# A nanobody against an EfeO-type cupredoxin-like domain

An aspartate, set in a loop just past a threonine-rich strand, stands out among the arginines of this site. The target is an EfeO-type cupredoxin-like domain-containing protein from Baekduia, and the binder is a nanobody. All structures and outcomes here come from a structural model and, though plausible, are untested by experiment.

Target sequence: MIADAPQPVVAHAATATATATATATATTTAVGVGEREFAIAVYRPRVGVGTLRFSVRNLGEDDHDLVVRRAGRTVGTLDLVRPGATGVLRLTLRRPGRYQLVCTLADHEARGMHAILRVLARRRAGT

Starting nanobody: QVQLVETGGGLVQAGGSLRLSCAASGRIFRLLSIAWFRQAPGTEREFVALINNDGETKYADSVKGRFVISRDNDKNMAYLQMNSLKSEDTAIYYCGASRQNDPDVLLPPEEYDYWGQGTQVTVSS

Here is the predicted structure of the unmutated complex.
């Protein structure tokens, strides 16, 4: 069974002795996000705690950004993504709970550009 | 893109103070978390202090109570006020920036998006 995209972001963080971290940074979970006037779609709305790679595609006609918040506090920010472009935001999320994804440009959030990502606690299997 | 330039390093007597500055270019500075790291010869780059985009801070235990990080978004500047300096504070100090804004997530140096060139701080006995 093959997971999602054949297009993983290969992060070659050399932590130990491995020349390329073929698997270590591969614990990154991909999350697709689509933006348009006036909605945000999160294509994987439930993920576990850990490192996420948001691929944010602007499907609209206006510029959009993306701010990720938890409990009203910003945890990550992606600057402008022009119409037709894709931006990438990598975040490590340690706390489970509801995270808000919003576009903060102009009045876009108020007009509907917000969505929820649910981050689940890591299950401690017998540890 | 963001370019970072550290200034303010130098030679200082133990017990003295220095203030480091990190000047940033680019329009996204206010969206970034800024951190100071330091590196002494023969050691790995060590976390010192962090201030996120909302002004929340974290400090390494070795500097708590002595160092203060701050930022001025209007000037695209971050600062590290270093008081009560000790010889063990001698190092090259680097300013780094990241889009990760959760201050409770301490990123390793290789996860930072931007780095300055460093500024030397030398504390004499």
């Amino acid at each position: 069974m093959i997971a999602d995209a054949p297009q993983p972001v290969v992060a070659h963080a050399a932590t130990a002795t491995a020349t390329a971290t073929a698997t270590a940074t591969a614990t990154t979970t991909a999350v697709g996000v689509g933006e348009r006037e006036f909605a945000i779609a999160v294509y994987r709305p439930r993920v576990g705690v850990g490192t996420l790679r948001f691929s944010v595609r602007n499907l609209g006609e206006d510029d959009h950004d993306l701010v990720v918040r938890r409990a009203g506090r910003t945890v990550g920010t992606l600057d402008l993504v022009r119409p037709g472009a894709t931006g990438v935001l990598r975040l490590t999320l340690r706390r489970p709970g509801r995270y808000q994804l919003v576009c903060t440009l102009a009045d876009h959030e108020a007009r509907g550009m917000h969505a929820i990502l649910r981050v689940l606690a890591r299950r401690r299997a017998g540890t | 893109q963001v370019q970072l330039v550290e200034t303010g390093g130098g030679l200082v007597q133990a017990g003295g103070s220095l203030r480091l500055s990190c000047a940033a270019s680019g329009r996204i500075f206010r969206l970034l978390s800024i951190a100071w790291f330091r590196q002494a010869p023969g050691t790995e780059r060590e976390f010192v202090a962090l201030i996120n985009n909302d002004g929340e801070t974290k400090y390494a235990d070795s500097v708590k109570g002595r160092f203060v990080i701050s930022r001025d978004n209007d000037k695209n500047m971050a600062y590290l006020q270093m008081n009560s300096l000790k010889s063990e504070d001698t190092a090259i100090y680097y300013c780094g920036a990241s889009r990760q804004n959760d201050p409770d997530v301490l990123l390793p140096p290789e996860e930072y998006d931007y780095w300055g060139q460093g500024t030397q701080v030398t504390v004499s006995s």

Numbering is sequential along each chain, without an antibody scheme. Initially, the nanobody's CDR1 loop meets that aspartate, Asp79, while CDR3 pairs its backbone with target Val75 and Thr77. Acidic nanobody side chains reach the target's Arg73, Arg90 and Arg95. Each round modifies the best design so far.

## The Asp79 loop and the flanks

The opening round combines Ile28→Thr in CDR1 with Asn53→Ser in CDR2, and predicted affinity is about unchanged. Thr28 rests against target Asp79 as isoleucine does, and Ser53, like asparagine, only grazes target Thr74. With so little altered, neither is kept.

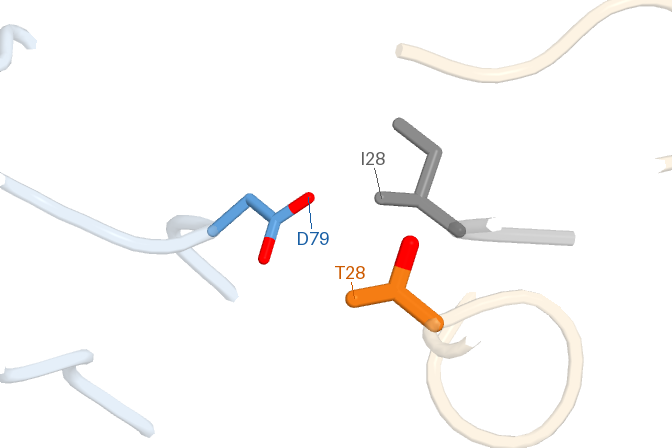
Ile28→Thr beside target Asp79, with the old side chain gray, the new one orange and target residues blue. Each close-up shows one of several predicted models, with close polar atoms joined by dashes; the text counts only contacts that most of the models share.

Ile28→Leu with Glu111→Ile in CDR3 is predicted to bind worse, and both are dropped. Leucine still touches target Asp79, but isoleucine cannot replace the glutamate's salt bridge to target Arg90. That lost charge pair is the likelier cause, although the pose also moves.

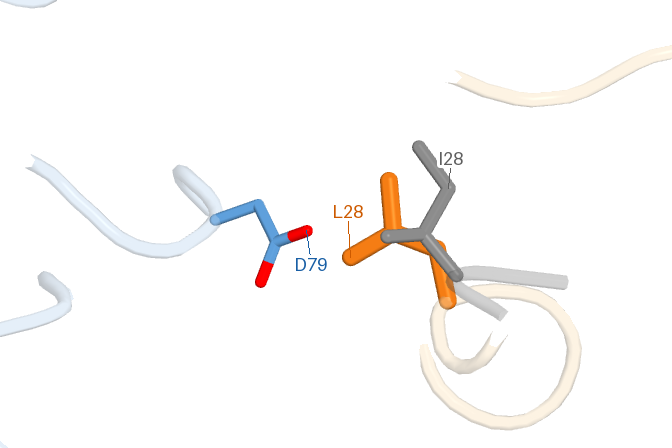
Ile28→Leu beside target Asp79.

## CDR3 and the target's strands

Asn101→Phe and Val105→Asp, both in CDR3, are computed to be highly unfavorable together and are discarded. Asn101 lies along target Thr74 and Val75, and Val105 against target Thr92 and Arg94. Added bulk or a misplaced charge could disturb this fit, but the variant cannot be placed reliably, so the cause is uncertain.

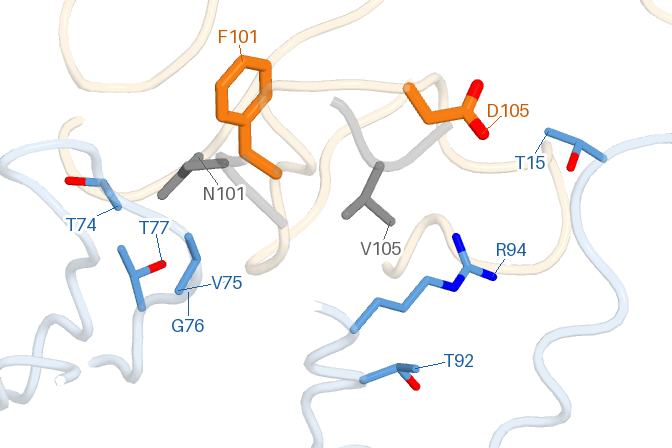
Asn101→Phe and Val105→Asp, with target Thr74, Val75, Thr92 and Arg94.

With Asn53→Ile and, in CDR3, Arg99→His, predicted affinity is higher, and both carry forward. Histidine retains arginine's backbone pairing with target Thr77 and its contact with Leu89, while adding hydrogen bonds to Thr77. Ile53 only brushes the strand. The new bonds plausibly help, though neither substitution is tested alone.

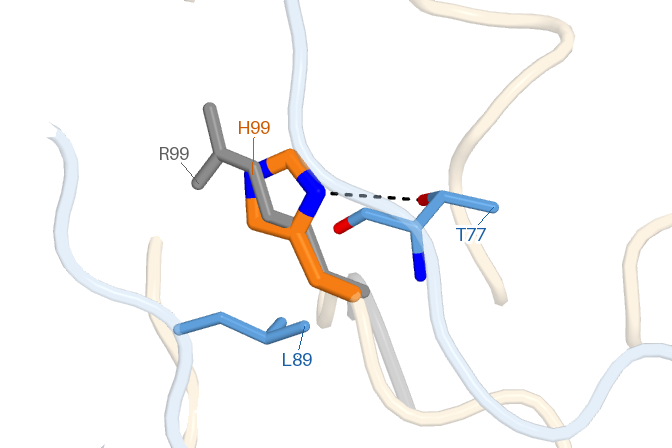
Arg99→His with target Thr77 and Leu89.

The next round brings Gln100→Tyr and Leu107→Met in CDR3, which are predicted to bind worse and are not kept. Tyrosine preserves glutamine's contact with target Leu91 and its bond to the Thr92 backbone, and position 107 has no lasting contact either way. Perhaps to fit the ring, the nanobody shifts, and Val105 leaves target Thr92.

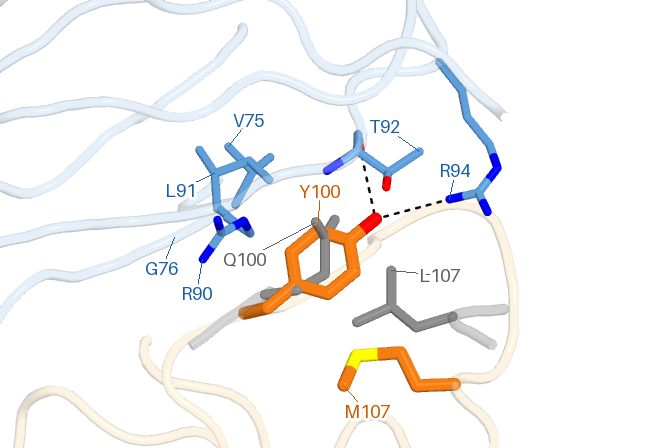
Gln100→Tyr and Leu107→Met, with target residues including Leu91 and Thr92.

Predicted affinity is far lower with Asn101→Gly and Asp104→Trp in CDR3, so both are dropped. Glycine removes the side chain lying along target Thr74 and Val75, and tryptophan removes the charge paired with target Arg95. Either might matter, but no dependable structure emerges.

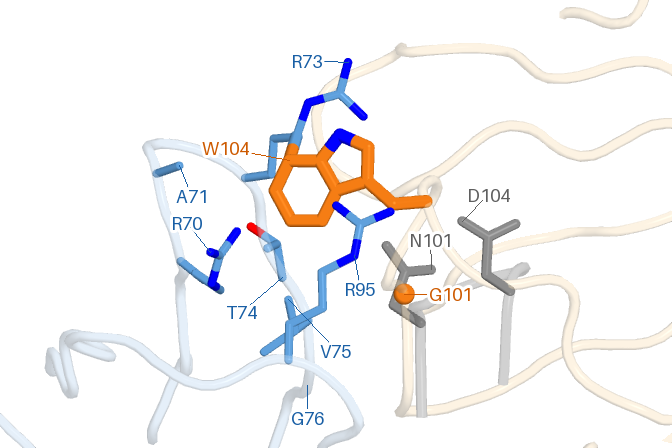
Asn101→Gly and Asp104→Trp, with target Thr74, Val75 and Arg95.

## Between Asp65 and the Thr77 strand

Leu31→Tyr in CDR1 with the reversion His99→Arg is computed to be favorable, and this becomes the best design so far. Where leucine reaches only target Thr77, tyrosine also covers Leu78, Asp79 and Asp65, hydrogen-bonding to the last. A broad ring with a polar tip seems well suited to this partly acidic patch. In the adjusted pose, Arg99 gives up histidine's extra bonds but forms a salt bridge with target Asp79, while nanobody Asp102 and Asp104 pair with target Arg94.

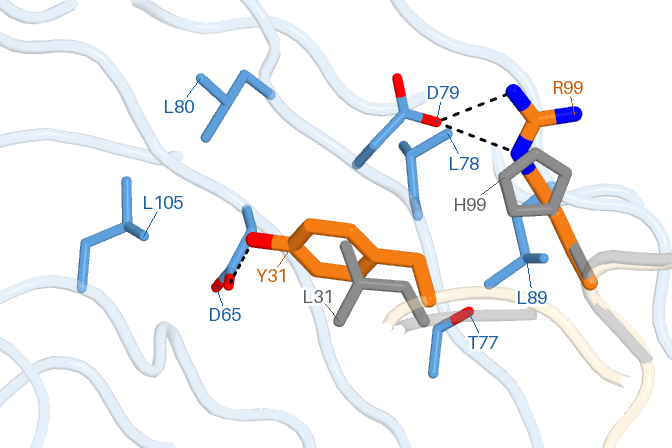
His99→Arg and Leu31→Tyr with target Asp65, Thr77, Leu78 and Asp79, the old binder laid onto the new pose.

Tyr31→Asn with Asn101→Ser is predicted to bind worse and is set aside. Both smaller residues keep their bonds to the strand, but Asn31 no longer reaches target Asp65, Leu78 or Asp79, and Ser101 loses the snug fit against Thr74 and Val75. Those bonds alone appear insufficient.

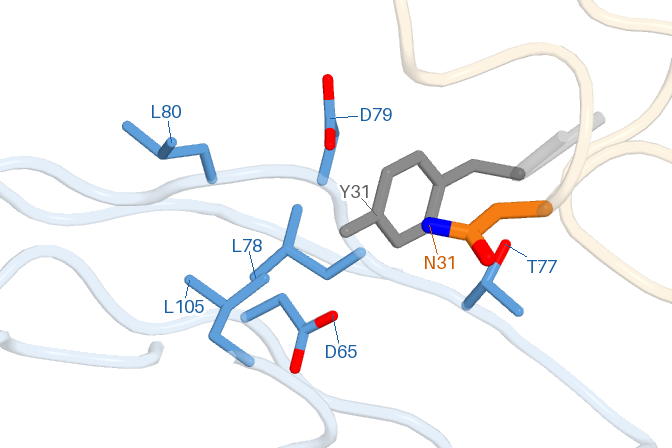
Tyr31→Asn with target Asp65, Thr77, Leu78 and Asp79.

Ile28→Arg and Asn101→Gln give a higher predicted affinity, and both are retained. Arginine turns a simple contact with target Asp79 into a salt bridge. Glutamine, one carbon longer than asparagine, extends along the target from Thr74 to Thr77, trading a bond to the Thr74 backbone for one to Thr77. Charge pairing and reach could each contribute.

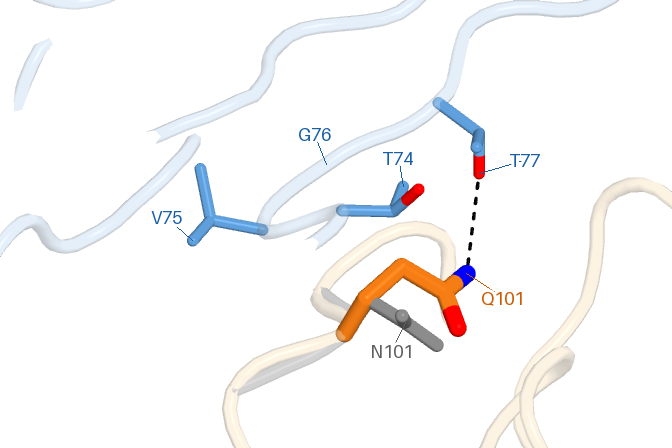
Asn101→Gln with target Thr74, Val75, Gly76 and Thr77.

## Along Arg73 to Thr77

Gln101→Asn with Pro103→Trp in CDR3 is computed to be strongly unfavorable and is discarded. Tryptophan leans on target Arg73, which proline hardly meets, but asparagine falls short of Gly76 and Thr77. Losing proline's rigidity may also reshape the loop.

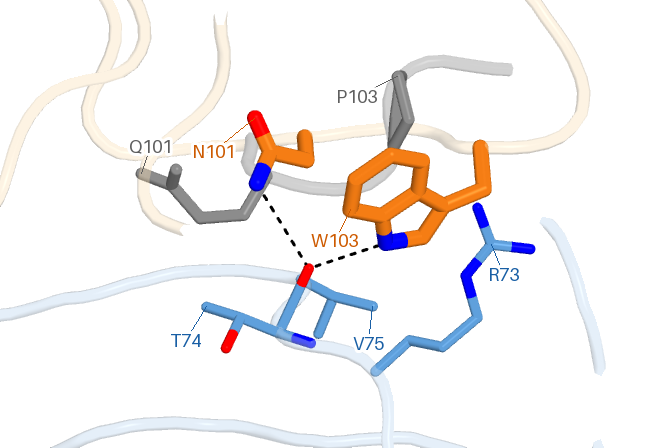
Gln101→Asn and Pro103→Trp with target Arg73, Thr74 and Val75, the old binder laid onto the new pose.

The reversions Ile53→Asn and Gln101→Asn are predicted to bind far worse, and neither stays. Position 53 remains peripheral, while Asn101 again misses target Gly76 and Thr77. The pose moves, separating Tyr31 from target Asp65. The shortening at 101, shared with the previous round, is the natural suspect.

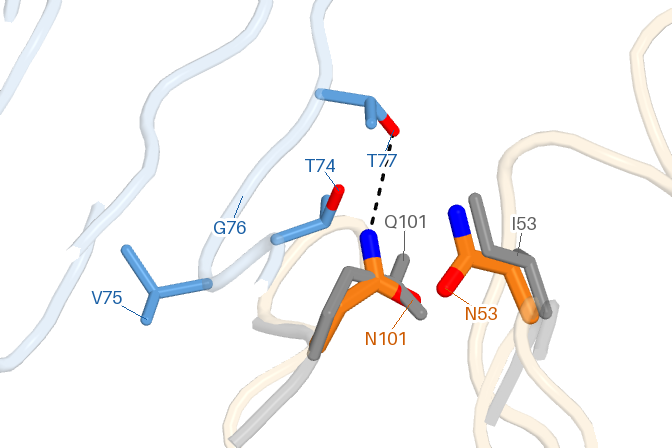
Gln101→Asn and Ile53→Asn with target Thr74 to Thr77, the old binder laid onto the new pose.

Predicted affinity is much lower with Gln100→Ile and Gln101→Trp, which are also dropped. Isoleucine still touches target Leu91 but lacks glutamine's bonds to the Val75 and Thr92 backbones. Tryptophan, despite its size, holds only target Val75. Slender polar side chains seem to fit here better than bulky hydrophobic ones.

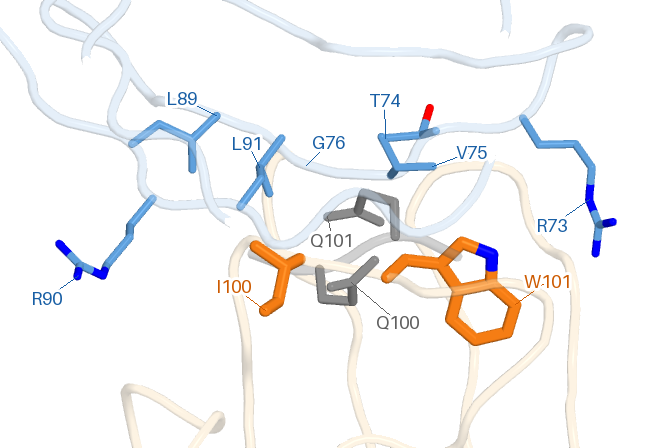
Gln101→Trp and Gln100→Ile with target Thr74, Val75, Gly76 and Leu91, the old binder laid onto the new pose.

## The acidic patch and the arginine rim

Tyr31→Val with Gln100→His is computed to be very unfavorable and is not kept. Valine cannot reach target Asp65 or Leu78, and histidine keeps the bond to the target's Thr92 backbone but not that to Val75. The salt bridges to target Arg94 also vanish, so the cost may be distributed.

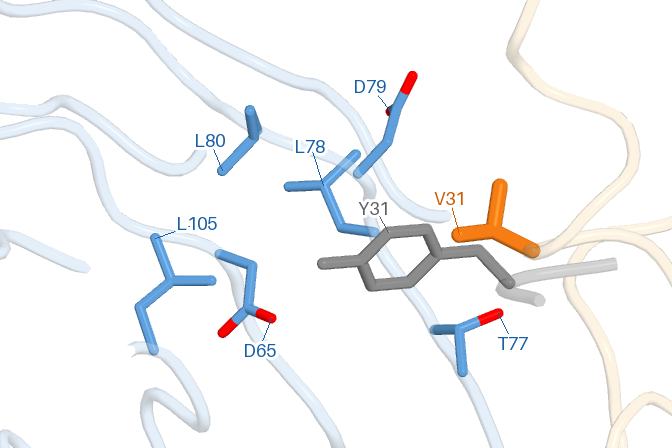
Tyr31→Val with target Asp65, Thr77, Leu78 and Asp79.

Arg99→Phe and Glu111→Asp leave predicted affinity about level, and the best design so far stands. Aspartate preserves the salt bridge to target Arg90. Phenylalanine keeps the backbone pairing with target Thr77 but loses Leu78, Leu89 and the Asp79 salt bridge, suggesting that the backbone matters most at this position.

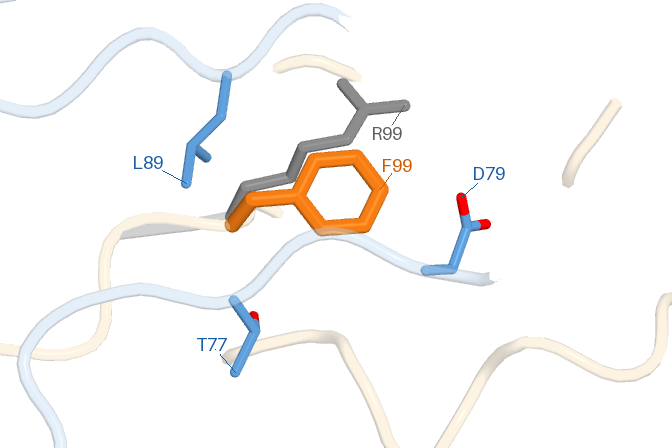
Arg99→Phe with target Thr77, Asp79 and Leu89, the old binder laid onto the new pose.

The variant with Tyr31→Asp and, in CDR3, Asp102→Tyr is predicted to bind much worse and is discarded. It would put a negative charge near target Asp65 and Asp79 and remove one paired with Arg94. Both are plausible penalties, but the model settles on no trustworthy arrangement.

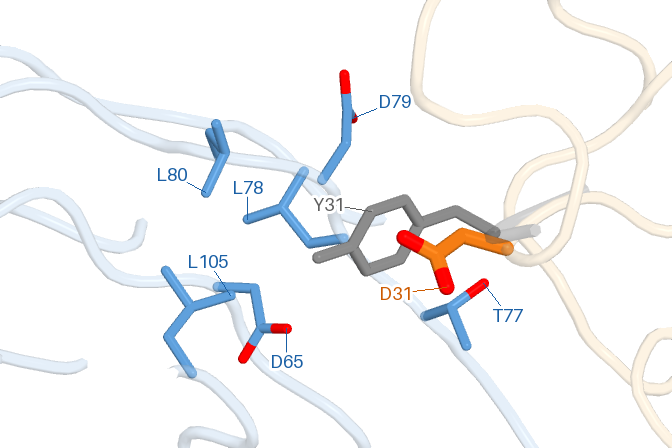
Tyr31→Asp with target Asp65, Thr77, Leu78 and Asp79, the variant laid onto the earlier design's pose.

## The interface as a whole

The best design overall carries Ile28→Arg, Leu31→Tyr, Asn53→Ile and Asn101→Gln. It is predicted to bind far better than the starting nanobody, with a confidently modelled interface.

Final nanobody: QVQLVETGGGLVQAGGSLRLSCAASGRRFRYLSIAWFRQAPGTEREFVALINIDGETKYADSVKGRFVISRDNDKNMAYLQMNSLKSEDTAIYYCGASRQQDPDVLLPPEEYDYWGQGTQVTVSS

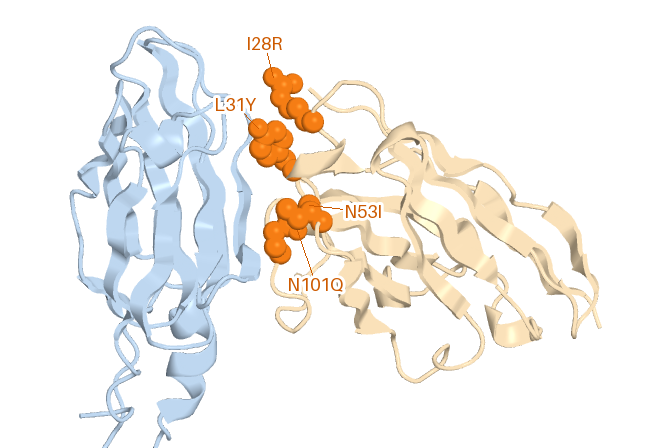
The whole final complex, with the target pale blue, the nanobody pale orange and side chains that differ from the start as orange spheres.

Because substitutions come in pairs, individual preferences remain inferences. The predictions favor a CDR3 whose backbone pairs with target Val75 and Thr77 through positions 101 and 99, the latter tolerating varied side chains. Glutamine suits both 101, where it follows the strand, and 100, where it links the target's Val75 and Thr92 backbones. In CDR1, they favor tyrosine at 31, reaching target Asp65, and arginine at 28, facing Asp79. Around the rim, the favored design keeps Val105 against target Thr92, acids at 102 and 104 for Arg94, and another at 111 for Arg90. The changes to avoid, on these predictions, are small or acidic residues at 31, shorter or aromatic ones at 101, rings or hydrophobic replacements at 100, and removal of the acids that meet the target's arginines.